Student: The target is a DUF4262 domain-containing protein from Paenibacillus: MTMNREERKKAMKMATAIAEMGWRADIVPASEYDGIHANYHTHGLQENFGHIDFQVVLPIDPSKTHAVMFQIIENIKEGKVYEEGKLYDDIIPMPMGFKVFKECGRDVLRLLIPDGQGRHPDDPQCEPFFRLQLDDYPFDS

The starting design is a 63-residue minibinder: MKKKRKKYTLVYSKEATKKEAEYILELGRKVRSGEMTLEEAHAAFMAPDKENKPIEIPQEEIQ

The predicted pose of the binder on its target:
């Protein structure tokens, strides 16, 4: 028994949180890549809810990203199915979409968050910061 | 070829996260009612949540 009491308590707290939610999020910060793209992605949605896992590459506050993801997954628990090529207005203050990307040998549904004027990343007039979400950057390759 | 990247599992307060998620939805309701412009709601949505800090758990690396 090499774990001390504090390490065991932290591990129990983590296991409890993950079990309660039925999913977890992992992040590789943008500093590990190009300083521009982050990699926030989920695990467990296929196994526990029969839904493709998600990815967010916009380098915003991970707490904000996590709150958006919490709402998405609560909607999934209520029967919502998200897929690329459609817009959804039940997540953030404006309609947003998704696109499928390959991440470490699996498909993920990447969030496509619009700019401050509601323009989507596939619009050439969308602000450059938000257009970066469509880059086919080779994460973990 | 490449160094292994630092990766973290994020553990957040469920209550704080739910509260933030509800706030984000409320911004949408304010836009639809005309109480808030889209640009204002977008800025509020994008603003960092300074109060909800996660427990960041590093992925163990091969020793």
């Amino acid at each position: 028994m090499t774990m001390n009491r504090e390490e065991r308590k932290k591990a129990m707290k983590m296991a409890t949180a993950i079990a309660e939610m039925g999913w977890r999020a992992d992040i590789v910060p943008a500093s590990e890549y190009d300083g521009i793209h982050a990699n926030y992605h989920t695990h467990g949605l296929q196994e526990n809810f029969g839904h493709i896992d998600f990815q967010v590459v916009l380098p915003i506050d991970p707490s904000k990203t996590h709150a958006v993801m919490f709402q998405i997954i609560e909607n999934i628990k209520e029967g919502k199915v998200y897929e690329e090529g459609k817009l959804y207005d039940d997540i953030i203050p404006m309609p947003m979409g998704f696109k499928v990307f390959k991440e470490c040998g699996r498909d993920v549904l990447r969030l496509l968050i619009p700019d401050g004027q509601g323009r989507h990343p596939d619009d050439p007039q969308c602000e450059p910061f938000f257009r970066l979400q469509l880059d086919d950057y080779p994460f973990d390759s | 070829m490449k160094k292994k990247r630092k990766k973290y599992t994020l553990v957040y307060s469920k209550e704080a996260t739910k509260k933030e998620a509800e706030y984000i939805l409320e911004l949408g309701r304010k836009v639809r009612s005309g109480e808030m412009t889209l640009e204002e709601a977008h800025a509020a949505f994008m603003a960092p949540d300074k109060e909800n800090k996660p427990i960041e758990i590093p992925q163990e690396e091969i020793q």

How does it sit?

Tutor: Its first strand pairs with the target's strand at Ala25 and Ile27. Its first helix lies against target Ala67 and Phe70, and its second against target Pro93, Met94 and Phe130. All structures and outcomes here are predicted, with no binding measurements behind them. Each step alters the template, the best design so far.

Student: Take Lys6→Leu + Lys7→Arg + Glu20→Asp + Arg32→Met. The lysines touch target Glu32, Asp26, Val28 and His41, Glu20 pairs with target Lys64, and Arg32 hardly participates.

Tutor: Predicted binding is essentially unchanged. Asp20 loses the salt bridge, suggesting it is dispensable. The starting design remains the template.

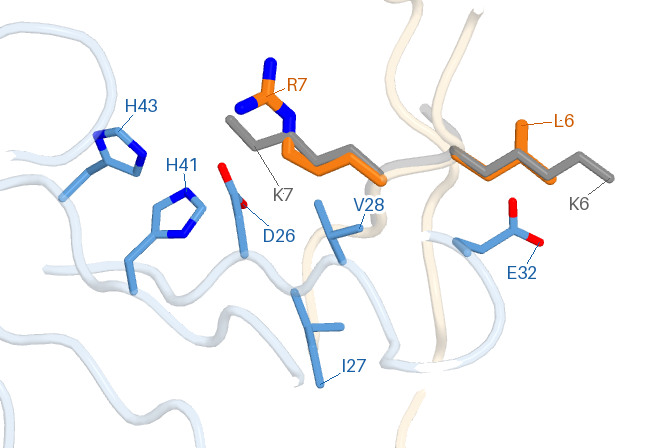
Lys7→Arg and Lys6→Leu near target Asp26 and Glu32, with old side chains gray, new ones orange and target residues blue. The close-ups each come from a single predicted structure, whose polar contacts are dashed; only those that persist from model to model count as bonds in the text.

Student: And Lys7→Tyr + Thr9→Met + His42→Tyr + Met46→Phe? Lys7 and Thr9 contact target Asp26, His42 hydrogen-bonds to the target backbone at Pro114 and Asp115, and Met46 meets target Ile60 and Phe130.

Tutor: The modelled interface deteriorates. Tyr42 keeps only the Pro114 bond, and both Asp26 contacts disappear. Either loss could matter.

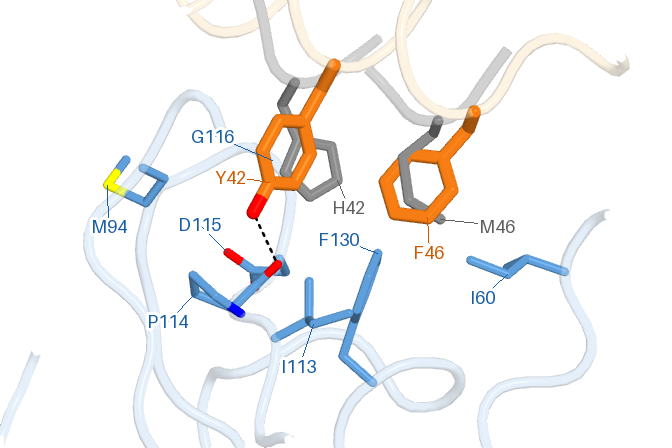
His42→Tyr and Met46→Phe near target Ile60, Pro114 and Phe130.

Student: What about Lys6→Arg + Lys7→Arg + Leu27→Val + Gln59→Asn? The lysines lie by target Glu32 and Asp26, Leu27 rests on target Pro93, and Gln59 grazes Asp26.

Tutor: Computed binding holds steady, so the template stays. The arginines form salt bridges with target Glu32 and Glu103, without evident benefit.

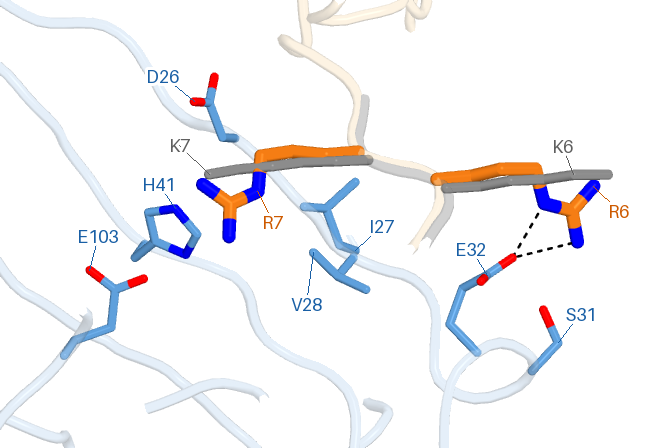
Lys7→Arg and Lys6→Arg near target Asp26, Glu32 and Glu103.

Student: Consider Lys6→Glu + Leu27→Tyr + His42→Asp + Pro48→Val, where the old residues touch target Glu32, Pro93, the loop around Asp115, and Asp61, respectively.

Tutor: Predicted affinity falls sharply, and no reliable binding arrangement emerges. Placing acids beside target Glu32 and Asp115 may cause repulsion, but that is conjecture.

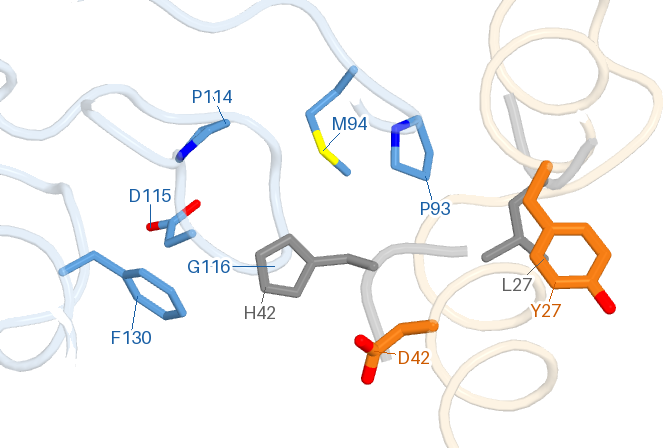
His42→Asp and Leu27→Tyr laid onto the earlier pose, near target Pro93 and Asp115.

Student: Lys4 and Gly28 only brush target Glu32 and Pro93. What follows from Lys4→Arg + Gly28→Tyr?

Tutor: The modelled interaction gets weaker. Tyr28 reaches target Asp89 and Ile92 through Met94, but binder Ile24 leaves Pro93. The ring may displace existing packing.

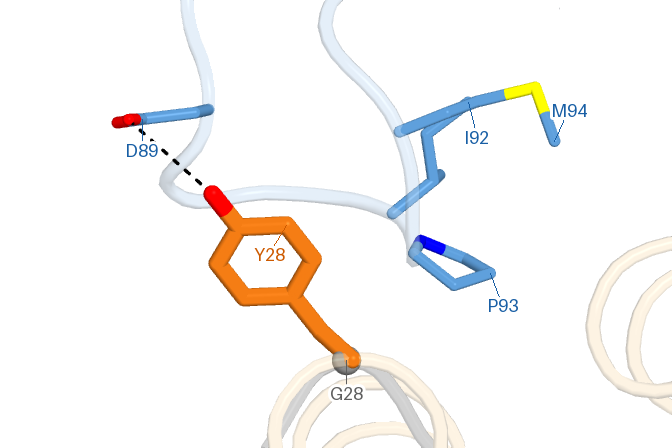
Gly28→Tyr near target Asp89, Pro93 and Met94.

Student: How about Lys6→Arg + Leu38→Val + Glu39→Lys + Ala47→Thr? Lys6 and Ala47 bond through their backbones to target Glu32 and Lys64, Leu38 touches target Met94 and Gln117, and Glu39 skims target Gly116.

Tutor: Predicted binding stays level, and the template stands. Both backbone bonds survive, as they need no particular side chain. Val38 makes lighter contact, apparently tolerably.

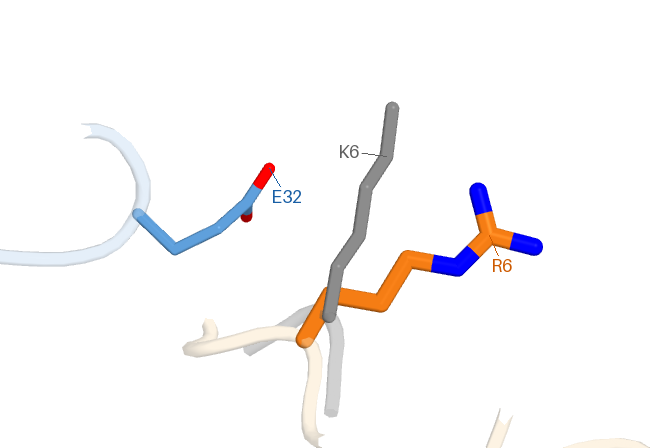
Lys6→Arg beside target Glu32.

Student: And Phe45→Arg + Asn52→Thr? Phe45 nestles against target Val68, Ile92 and Pro93, while Asn52 grazes target Ser63.

Tutor: Computed binding goes down steeply. Thr52 settles against Ser63, but Arg45 retains only Ile92. A charge probably suits this hydrophobic patch poorly.

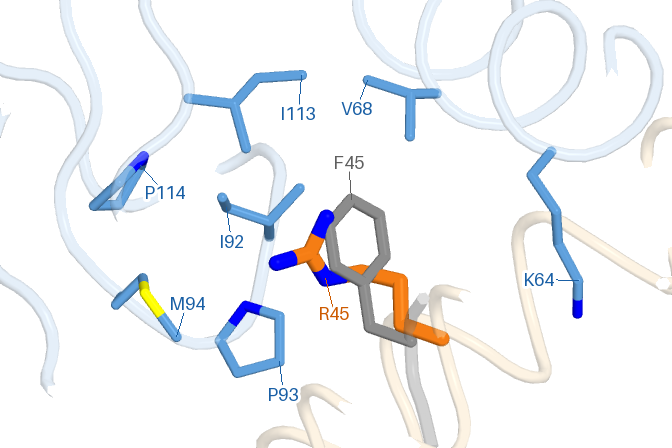
Phe45→Arg near target Val68, Ile92 and Pro93.

Student: Take Arg5→Leu + Glu20→Tyr + Phe45→Ser + Ala47→Arg. Arg5 pairs with target Asp140, Glu20 and Ala47 bond to target Lys64, and Phe45 covers that patch.

Tutor: The modelled interface deteriorates greatly. Ser45 loses Val68 and Ile92, presumably being too small, though both salt bridges and the backbone bond at position 47 also vanish.

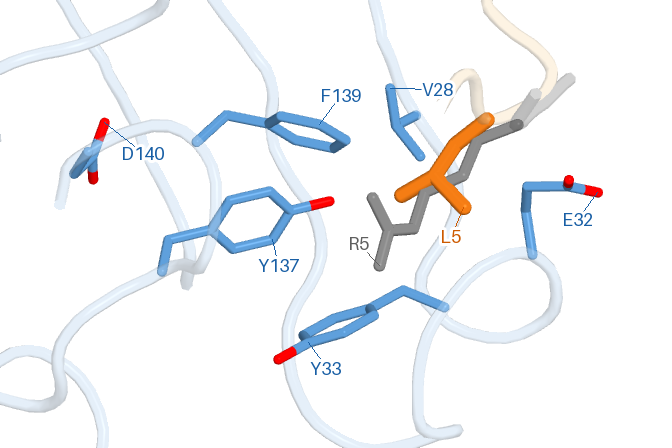
Arg5→Leu near target Val28, Tyr33 and Asp140.

Student: What about Lys3→Ser + Tyr12→Gln + Lys14→Ile + Lys18→Arg? Lys3 has no stable partner, Tyr12 bonds to the target backbone at Pro62 and Ser63, and Lys14 and Lys18 touch target Phe70.

Tutor: Predicted affinity rises, and all four enter the template. Gln12 surrenders those bonds, Arg18 keeps Phe70, and Ile14 spans target Met21 and Phe70. That nonpolar fit may help, although no substitution is isolated.

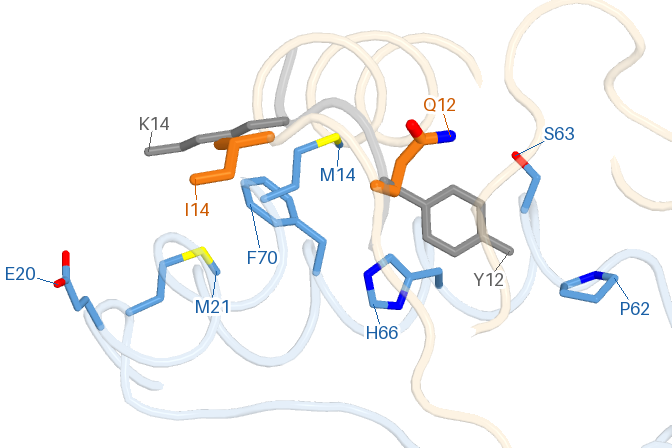
Tyr12→Gln and Lys14→Ile near target Met21, Ser63 and Phe70.

Student: And Arg5→Lys + Lys6→Gln? Arg5 now touches target Val28 and Tyr33 and bonds to target Tyr137, Pro138 and Asp140. Lys6 touches target Glu32.

Tutor: The modelled interaction is about as strong, leaving the template alone. Lys5 keeps only Val28 and Tyr33, so the arginine's polar bonds seem optional.

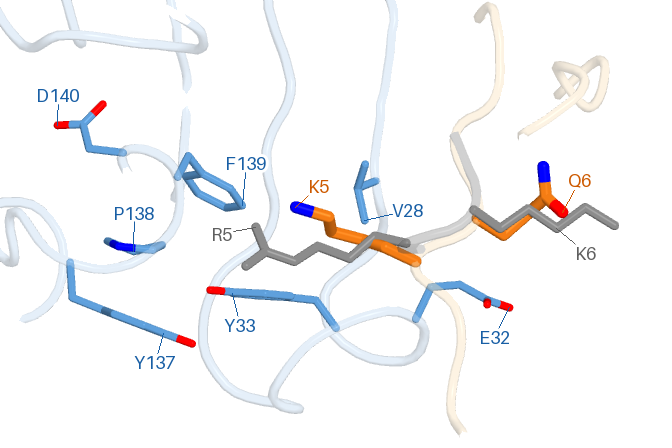
Arg5→Lys and Lys6→Gln near target Tyr33, Glu32 and Asp140.

Student: Consider Gln12→Phe + Glu20→Asp. Gln12 lightly touches target Met14, Ile18 and His66, and Glu20 hydrogen-bonds to target Ser63.

Tutor: Computed binding hardly moves, and neither is kept. Phe12 gains packing around target Pro62 and His66 while Asp20 loses its bond, perhaps an even trade.

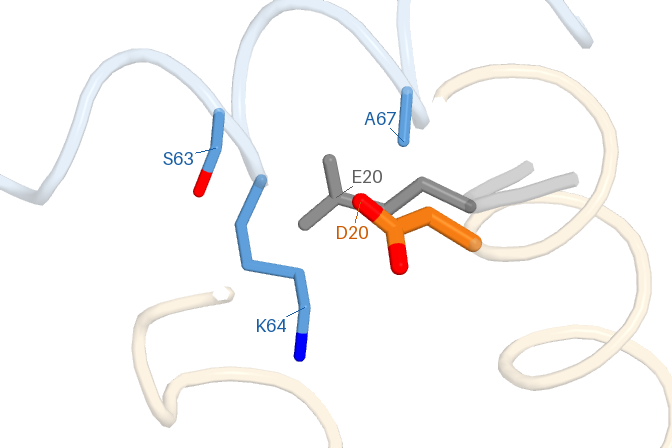
Glu20→Asp near target Ser63, Lys64 and Ala67.

Student: How about Arg5→Leu + Tyr8→Phe + Thr17→Ser + Glu61→Trp? Arg5 has its polar bonds, Tyr8 pairs with target Ile27, Thr17 meets target His66, Ala67 and Phe70, and Glu61 brushes target Met3.

Tutor: Predicted binding is about the same, so the template stays. Phe8 preserves strand pairing, Ser17 keeps only Phe70, and Trp61 leans on Met3. Leu5 retains Val28 and Tyr33, which may suffice there.

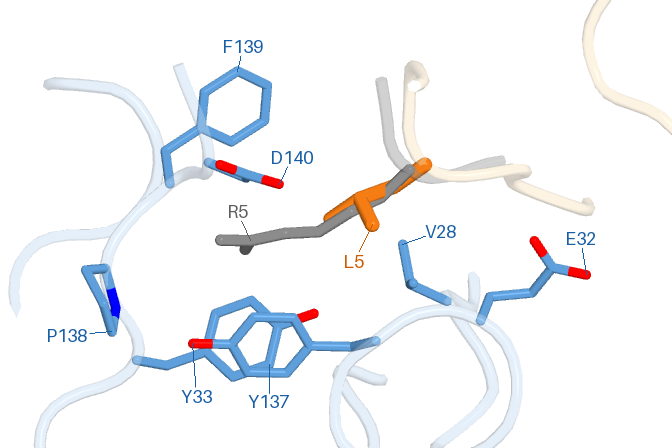
Arg5→Leu near target Val28, Tyr33 and Tyr137.

Student: And Glu20→Asn + Gln59→Thr? They currently hydrogen-bond to target Ser63 and Asp26, respectively.

Tutor: The modelled interface improves, and both join the template. Asn20 keeps its bond, while Thr59 loses its own. Elsewhere, binder Arg18 pairs with target Glu74 and binder Asp49 bonds to Ser63. These shifts may contribute, but the cause is unclear.

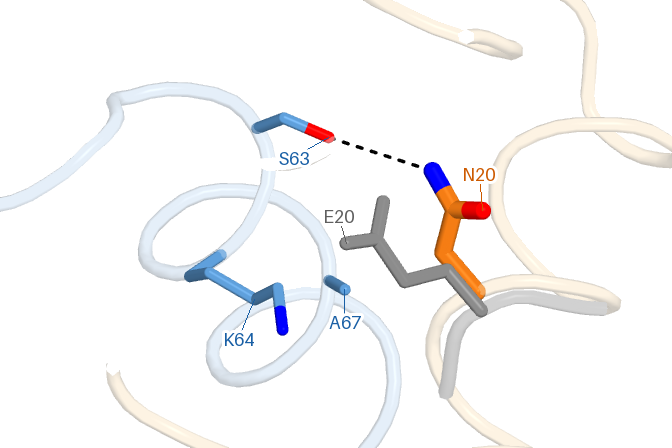
Glu20→Asn near target Ser63 and Lys64.

Student: Take Leu25→Met + His42→Leu. Leu25 touches target Gln71, and His42 bonds to the target backbone at Pro114 and Asp115.

Tutor: Predicted affinity falls a long way, although Met25 adds target Asp90 and Ile91. Leu42 still touches target Met94 and Phe130, but its side chain cannot hydrogen-bond, the likely cost.

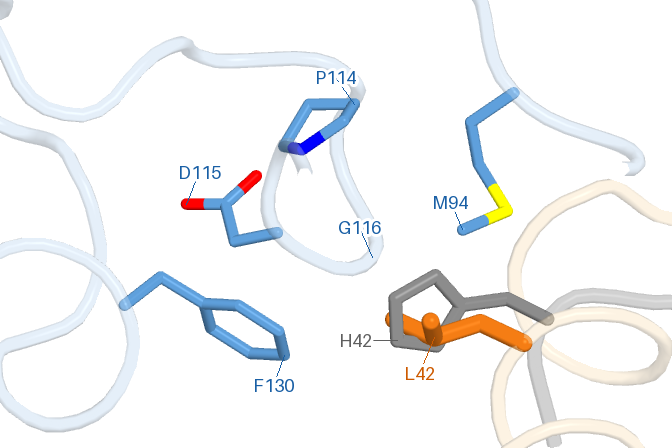
His42→Leu near target Met94, Pro114 and Asp115.

Student: What about Lys7→Val + Glu39→Ile? Lys7 forms a salt bridge with target Asp26, and Glu39 a hydrogen bond with target Gln117.

Tutor: Predicted binding is reduced. Both new side chains are nonpolar and forfeit those bonds, and either loss could be responsible.

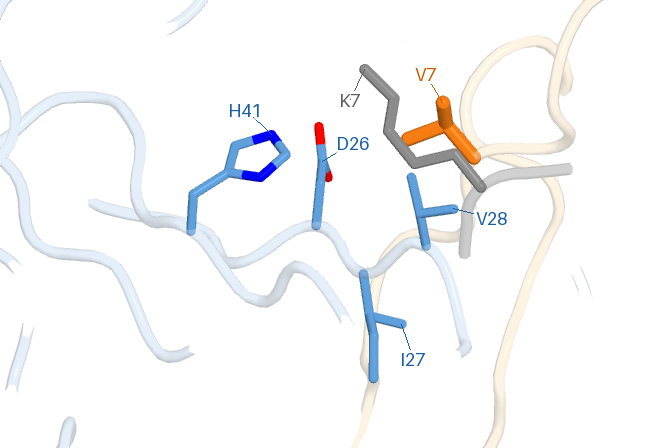
Lys7→Val near target Asp26 and Val28.

Student: And Asn20→Arg + Ile62→Glu? Asn20 bonds to target Ser63, while Ile62 skims target Ile18 and Arg24.

Tutor: Computed binding goes down. Arg20 loses the bond and lies against target Lys64, while Glu62 approaches target Glu103. Like charges may repel at both places.

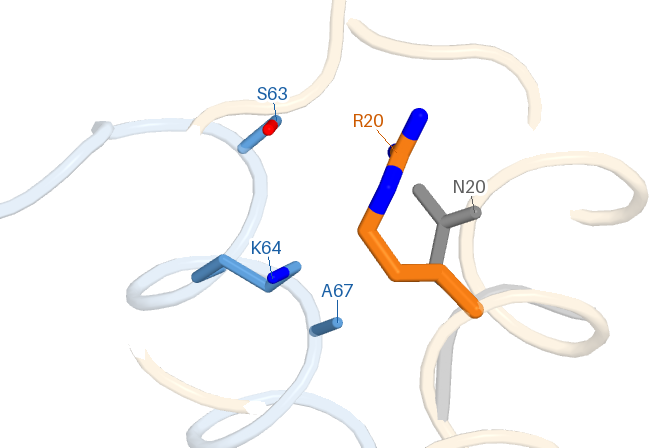
Asn20→Arg near target Ser63, Lys64 and Ala67.

Student: Consider Lys7→His + Tyr8→Gln + Ile14→Phe + His42→Leu. The old residues touch target Asp26, Pro29, Met21 and Phe70, and the Pro114 loop, in that order.

Tutor: The modelled interaction gets much weaker. Phe14 keeps Met21 and Phe70, but His7 loses Asp26 and Gln8 loses Pro29. Leu42 again lacks the bonds to the loop, a plausible shared cause.

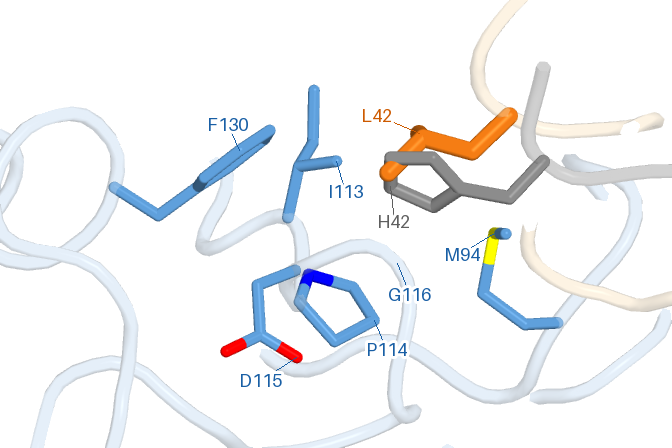
His42→Leu near target Pro114, Asp115 and Phe130.

Student: How about Arg5→Tyr + Lys7→Glu + Asn20→Asp + Asp49→Asn? Arg5 bonds to target Tyr137, Lys7 to target Asp26, Asn20 to target Ser63, and Asp49 to target Ser63 and Lys64.

Tutor: Predicted affinity falls. All those bonds disappear, and Glu7 puts a negative charge beside Asp26, which probably adds to the cost.

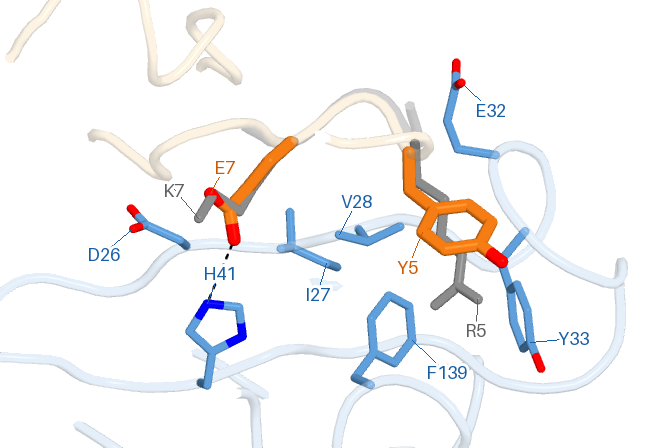
Arg5→Tyr and Lys7→Glu near target Tyr33 and Asp26.

Student: And Lys6→Tyr + Val31→Met + Phe45→Tyr + Ile57→Thr? Lys6 touches target Glu32, Val31 grazes target Pro93, Phe45 covers its hydrophobic patch, and Ile57 rests on target Met14.

Tutor: Predicted binding is greatly reduced. Thr57 loosens from Met14, yet Tyr6 and Tyr45 keep their predecessors' contacts and Met31 reaches Pro93. Burying a hydroxyl at position 45 may be costly, but the contacts do not settle it.

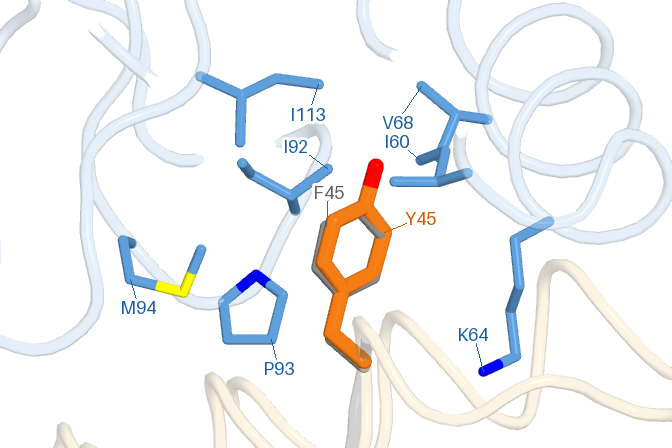
Phe45→Tyr near target Ile60, Val68 and Ile92.

Student: Which design is best overall?

Tutor: The one carrying Lys3→Ser + Tyr12→Gln + Lys14→Ile + Lys18→Arg + Glu20→Asn + Gln59→Thr. Its predicted binding is far better than the starting design's, and its interface is modelled with confidence.

Its sequence is: MKSKRKKYTLVQSIEATRKNAEYILELGRKVRSGEMTLEEAHAAFMAPDKENKPIEIPTEEIQ

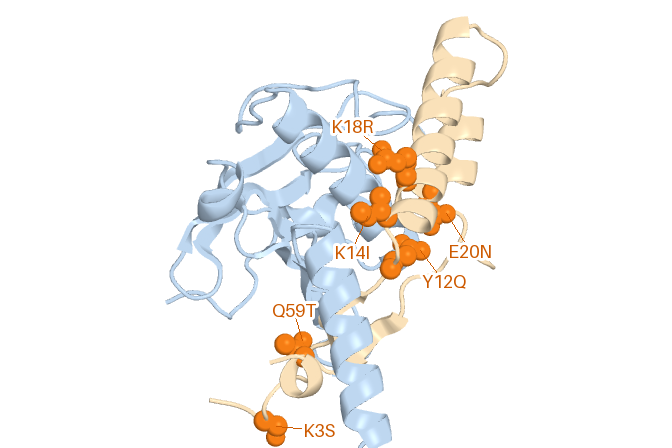
The final complex, with the target pale blue, the binder pale orange and side chains differing from the start as orange spheres.

Student: What does this target want from a binder?

Tutor: The predictions favor binder Tyr8 and Leu10 pairing with the target strand, Phe45 on target Val68, Ile92 and Pro93, and His42 bonding to the backbone of target Pro114 and Asp115. Every variant replacing His42 or Phe45 fares worse, though always with other substitutions present.

They also favor lysine or arginine at binder position 7 beside target Asp26, nonpolar Ile14 against target Met21 and Phe70, Arg18 near target Glu74, and neutral, polar Asn20 by target Ser63. Binder positions 5 and 6 are more forgiving. The predictions argue against bulk at position 28, like charges facing target Asp26, Lys64 or Glu103, and trading the histidine's hydrogen bonds for nonpolar packing.